Scientist: The target is the Wadjet protein JetD C-terminal domain-containing protein from Corynebacterium: MSCTPTERHITYWGDLDAAGFAILNAVRAHFPHTTSLLMDTATVTEFQHLAVPDPGDGSAALTHLSTEEQRAYRLLFTACRLRIEQERIPFAHVNAVIHATLAAA

The starting minibinder is: EVTVEEVIKVLKEASKKKGKVYLLLTSKGIIVISATSSKKALLYEKKLDDDDDEIKFVEVEAEELQ

Folding the sequences together gives this model.
């Protein structure tokens, strides 16, 4: 009996910056059903007080981002050249979202 | 079917930055945490490892990519 296959649900969470969205874009190009964790406009809006300048190069087209992820990227980097380090988001908030993601099967 | 090895290969190719990548291997899927600092990932690993027998942490060095 083979091991039980994991469904092809990959959830990605990285820094909200040019490099982080580029990695998410690459992961989704390889795994089309990838979702993101805390890389949406709601997160940008709630934690914008944590934003700092993004020295990254955001010239590449990120064609594999969702509408929400594109909007978040545009709001932070394209509009303002800002980034939010994912480690600065409060642990209690991250933990709640991860548990909700695991429960939502 | 998505395997841990395939995910690691993609992350190593996509990530050119120094740092660590953490995978939470759950019965529902794989959660990838790509952080420039291990502080929160290590904290989350310790809490989950105590409470869940179906979650495994895998640490990958991004610098192993050429």
């Amino acid at each position: 009996m083979s091991c039980t296959p994991t469904e092809r649900h990959i959830t990605y969470w990285g820094d909200l910056d040019a490099a982080g969205f580029a990695i998410l874009n690459a992961v989704r190009a390889h795994f089309p059903h990838t979702t993101s964790l805390l890389m949406d406009t709601a997160t940008v809006t709630e934690f914008q007080h944590l934003a700092v300048p993004d020295p990254g190069d955001g010239s590449a087209a990120l064609t594999h981002l969702s509408t929400e992820e594109q909007r978040a990227y545009r709001l932070l980097f394209t509009a303002c050249r800002l980034r939010i380090e994912q480690e600065r988001i409060p642990f209690a908030h991250v933990n709640a979202v991860i548990h909700a993601t695991l429960a939502a099967a | 079917e998505v395997t841990v090895e395939e995910v690691i290969k993609v992350l190593k190719e996509a990530s050119k930055k120094k740092g660590k990548v953490y995978l939470l291997l759950t019965s529902k899927g794989i959660i990838v945490i790509s952080a420039t600092s291990s502080k929160k990932a290590l904290l989350y690993e310790k809490k989950l490892d105590d409470d869940d027998d179906e979650i495994k942490f895998v640490e990958v060095e991004a610098e192993e990519l050429q």

Colleague: All structures and binding changes here are computational predictions, not measurements.

Scientist: What happens to binding when the binder carries K28Q, I33Y and K47N?

Colleague: It likely goes down. Originally, K28 hydrogen-bonds to the backbone of target L102, I33 rests against target W13, and K47 against target F91. The variant cannot be placed reliably, so no single swap can be blamed.

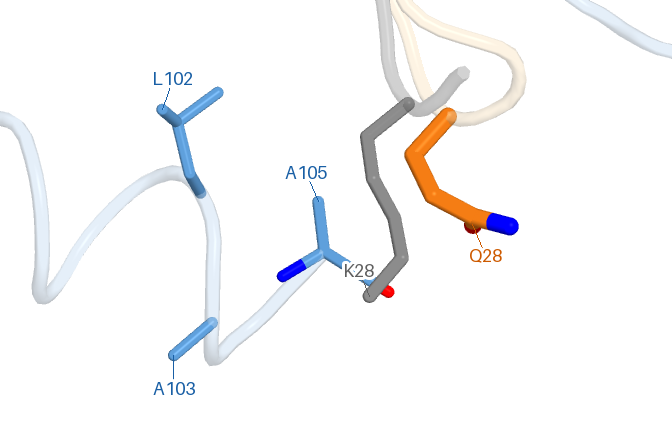
K28Q near target L102, A103 and A105, with the old side chain gray, the new one orange and target residues blue. Throughout, dashed lines are the polar contacts of just the one model drawn; the text follows the consensus of the predictions, so the two can differ.

Scientist: Compared with the parent sequence, our best so far, does E1Q, S34F and Y44F improve binding?

Colleague: No, predicted binding is on a par. F34 keeps serine's backbone bonds to target W13 and Q86, which need no particular side chain. F44 stays against target F91, trading N95 and I98 for W13 and V94. Position 1 remains peripheral.

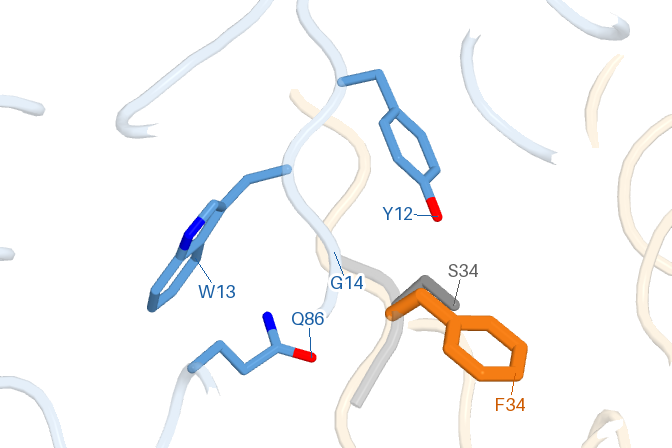
S34F beside target Y12, W13 and Q86.

Scientist: Does E6P with I31V represent an improvement?

Colleague: No, a predicted regression. E6 lay against target F31 and I31 against target L102, but their replacements have no dependable placement. Proline may disturb the first helix, or the shorter valine may weaken strand packing.

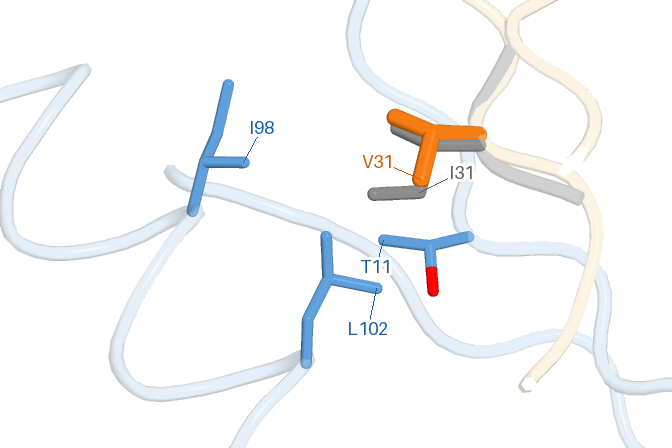
I31V with target T11, I98 and L102.

Scientist: What happens with A35G and Y44E?

Colleague: Binding likely stays put, so we keep the starting design. Glutamate gives up tyrosine's contacts with target F91, N95 and I98, while position 35 only grazes the target. Binder S37 gains contact with target E87, but K40 and L43 lose contacts. That hardly explains an even result.

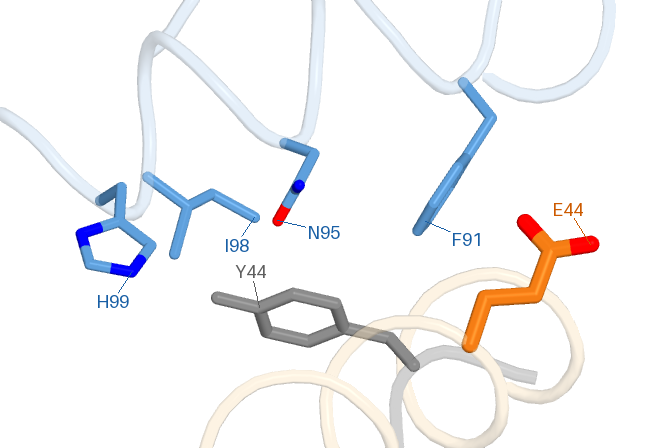
Y44E with target F91, N95 and I98.

Scientist: Against the parent, does S15G, I30V and D51M bind better?

Colleague: Yes, predicted binding improves, and this becomes the parent sequence. D51 had no stable contact, whereas M51 lies against target H99 and L102, plausibly because a flexible, nonpolar chain suits that patch. V30 preserves backbone pairing with target H9 and T11, and G15 loses only a faint touch. Binder E6, S34 and T36 also gain hydrogen bonds, so credit stays with the combination.

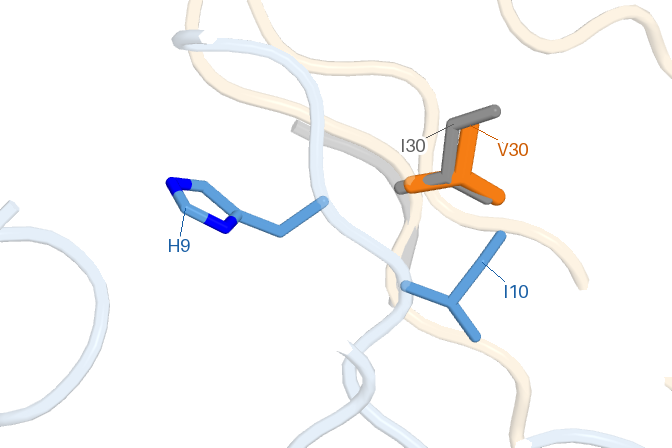
I30V beside target H9 and I10.

Scientist: Is V2Y, V30H and T36H an improvement?

Colleague: No, a large predicted regression. Y2 adds target R8 to its I10 and F31 contacts, but H30 loses the backbone pairing with target H9 and T11, and H36 loses threonine's hydrogen bond to target D15. Loosening the paired strands may be the main cost.

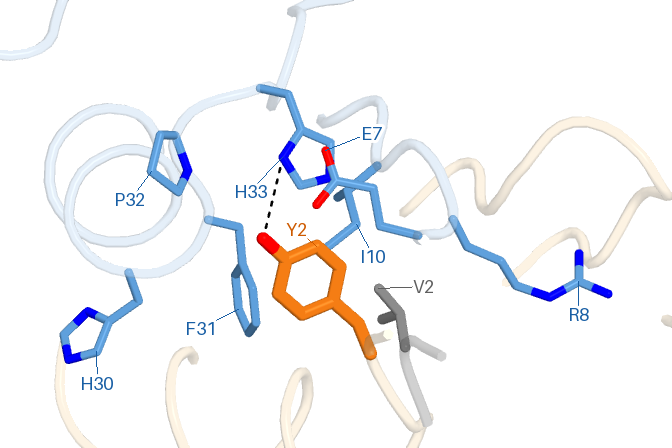
V2Y among target R8, I10 and F31.

Scientist: What happens with I31L, V32L and L43V?

Colleague: Binding likely falls sharply, and the complex becomes uncertain. In the parent, I31 meets target T11 and L102, V32 pairs with target T11 and W13, and L43 only brushes target F91. Isoleucine and valine branch near the backbone and favor strands, so leucines may support this pairing less well.

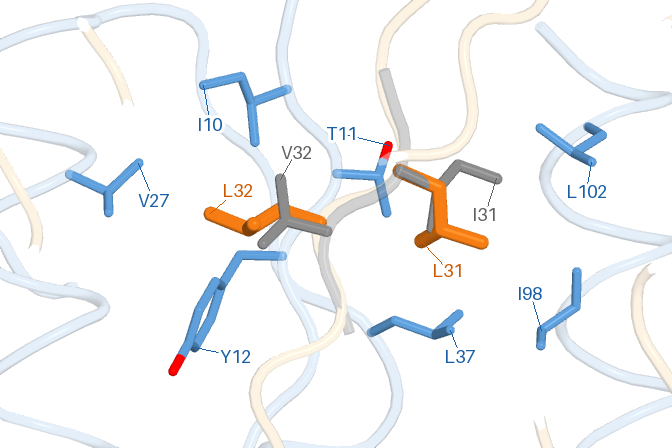
V32L and I31L with target T11, Y12 and L102.

Scientist: Compared with the parent, does G29L with L48A improve binding?

Colleague: Yes, predicted binding improves, and both swaps carry forward. Glycine hardly reached the target, while L29 nestles against target H9, T101 and A105. Binder K28 now pairs with the H9 backbone, suggesting that filling this space steadies the strand. A48 surrenders only a marginal contact with target N95, though neither swap is isolated.

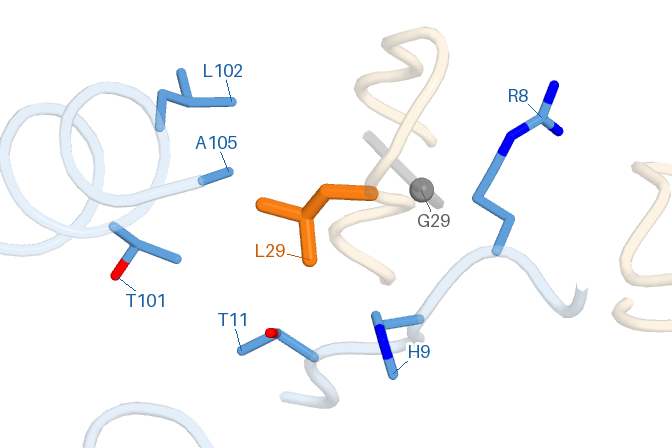
G29L among target H9, T101 and A105.

Scientist: Does I33T with S34F represent an improvement?

Colleague: No, a large predicted regression, with no trustworthy bound arrangement. I33 covered target W13, and threonine offers that ring less nonpolar surface. S34F was tolerated earlier, which casts suspicion on I33T. However, this parent's S34 hydrogen-bonds to target Y12, so phenylalanine may now cost more.

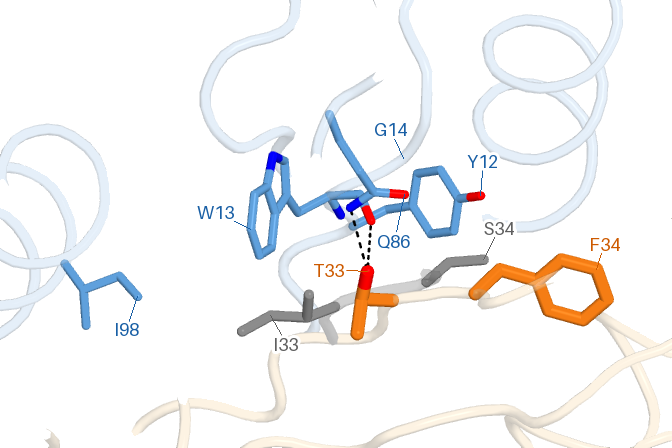
S34F and I33T beside target Y12 and W13.

Scientist: What happens with L25V and L43F?

Colleague: Binding likely stays put, and the parent stands. Position 25 skims target R8 either way. F43 keeps leucine's contact with target F91 and adds N95, so the ring seems to fit without a clear benefit.

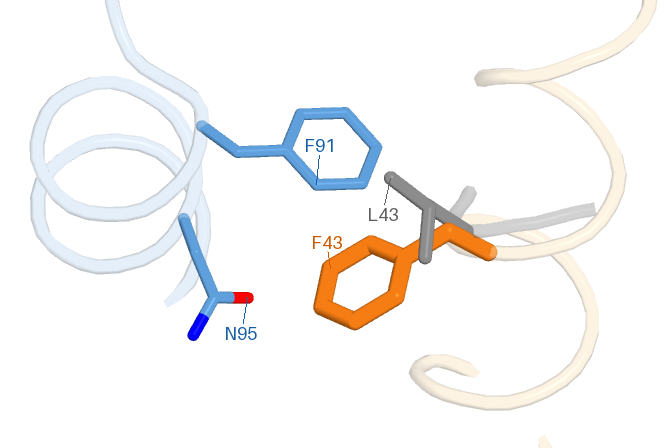
L43F beside target F91 and N95.

Scientist: Against the parent, does L24W, L29E and T36D bind better?

Colleague: No, predicted binding declines steeply. W24 gains contact with target I98 and L102, but E29 loses leucine's contacts with target T101 and A105, despite hydrogen-bonding to T11. D36 puts a negative charge near target D15 and E87, which threonine merely grazed. Repulsion and lost nonpolar contact probably outweigh the gains.

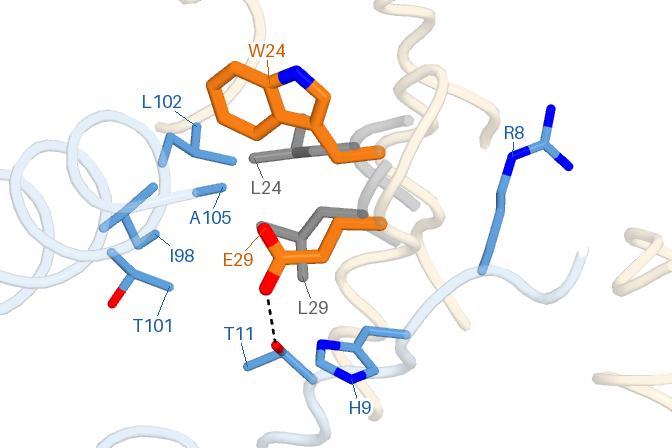
L29E and L24W with target T11, I98, T101, L102 and A105.

Scientist: Is V7I with K47E an improvement?

Colleague: No, predicted binding is neither better nor worse. The larger I7 reaches target I10 and F31 more fully. E47 keeps lysine's hydrogen bond to target N95 and adds one to H99. These polar partners can bond with either side chain, which may explain why reversing the charge is tolerated.

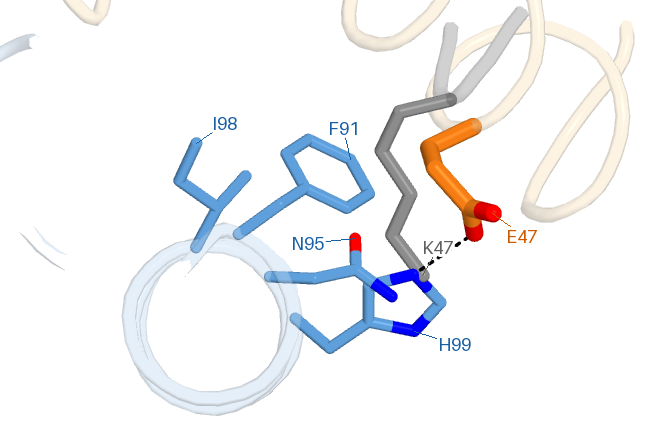
K47E near target F91, N95 and H99.

Scientist: What happens with A14G, V30N and A35G?

Colleague: Binding likely goes down. G14 loses alanine's snug contact with target I23, and glycine tends to destabilize helices. N30 retains backbone pairing with target T11 but loses valine's contact with R8, and asparagine favors strands less. G35 gains a backbone bond to target Q86 and was tolerated before, making the other swaps likelier causes.

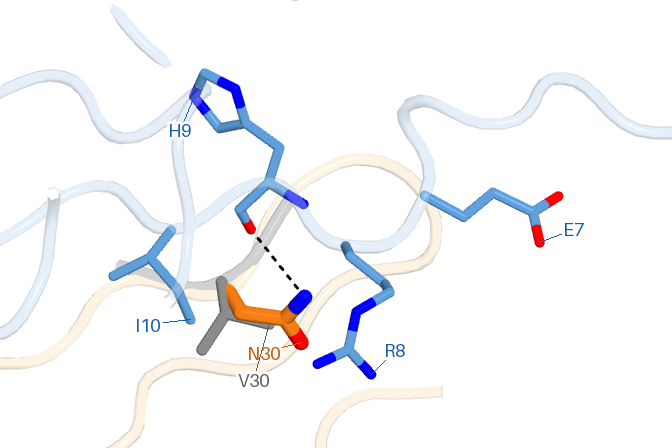
V30N beside target R8, H9 and I10.

Scientist: Compared with the parent, does I33A, K40S and L43Y improve binding?

Colleague: No, predicted binding declines greatly. A33 still meets target W13, though with a much smaller side chain. S40 loses lysine's hydrogen bonds to the backbone of target E87 and I89, presumably being too short. Y43 adds a bond to the backbone of target F91, apparently without compensating.

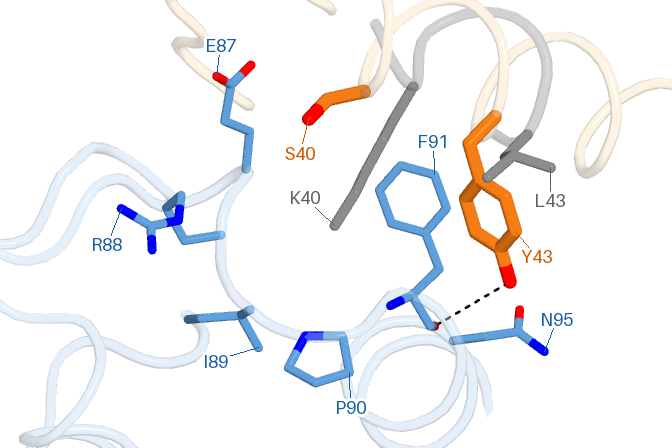
K40S and L43Y near target E87, I89 and F91.

Scientist: Does E1Q, T26S and V30I represent an improvement?

Colleague: Yes, a predicted improvement, and it becomes the parent sequence. I30 restores the original residue, keeping valine's contact with target R8 and pairing with H9 and T11. Q1 remains peripheral, and S26 loses a backbone bond to R8. Elsewhere, binder T36 bonds to target E87 and binder K47 reaches target I98. The swapped residues' own contacts don't explain the gain.

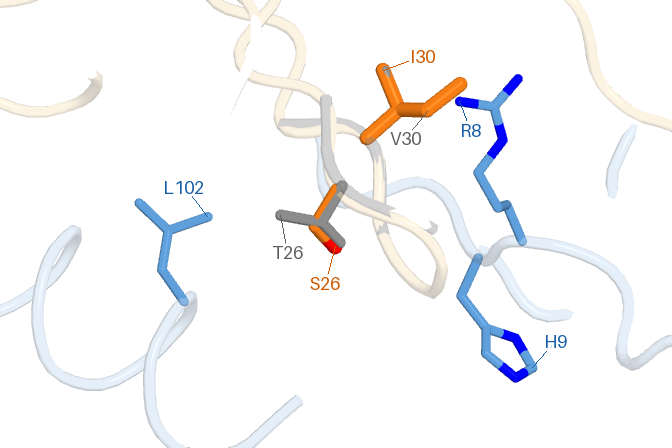
V30I and T26S near target R8 and H9.

Scientist: What happens with K40V and L43F?

Colleague: Binding likely goes down. Valine cannot make lysine's hydrogen bonds to the backbone of target E87 and I89, and F43 shifts from target F91 to N95. Since L43F was tolerated in an earlier variant, losing K40 is the likelier cause.

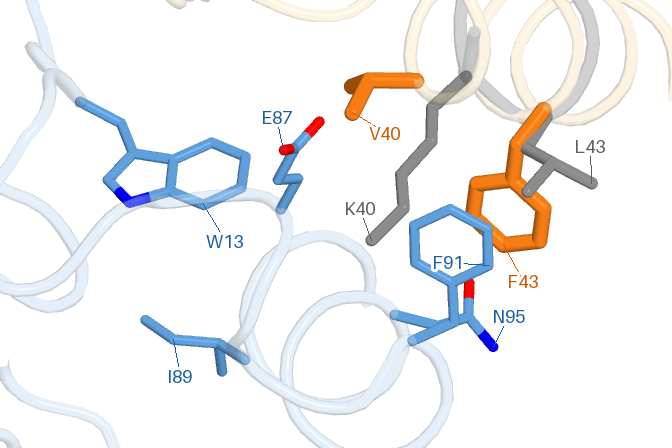
K40V and L43F with target E87, I89, F91 and N95.

Scientist: Which design is best overall?

Colleague: The one carrying E1Q, S15G, T26S, G29L, L48A and D51M. It has a confidently modelled interface and is predicted to bind far better than the start.

Its sequence is: QVTVEEVIKVLKEAGKKKGKVYLLLSSKLIIVISATSSKKALLYEKKADDMDDEIKFVEVEAEELQ

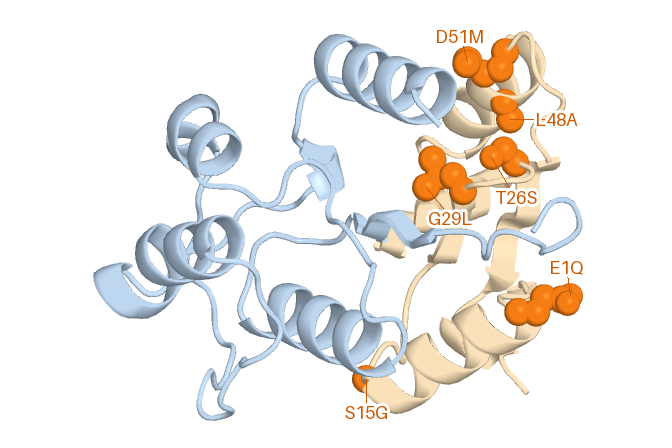
The final complex, with the target pale blue, the binder pale orange and side chains differing from the start as orange spheres.

Scientist: What does this target want from a binder?

Colleague: The predictions favor a binder strand pairing with the target's H9 to W13 stretch, with isoleucine or valine at binder position 30, and I31, V32 and I33 retained. They favor nonpolar side chains around it: binder L29 against target T101 and A105, M51 against target H99 and L102, and V2, V10 and A14 along the target's I10, F31 and I23 surface. A long hydrogen-bond donor, binder K40, suits the backbone of target E87 and I89, while small polar residues suit binder positions 34 and 36.

Binder positions 43, 44 and 47 appear more tolerant. Though the evidence comes from combined swaps, the predictions argue against polar residues at binder positions 29 and 30, replacing I33, shortening K40, putting proline or glycine in the first helix, and placing negative charge beside target D15 and E87.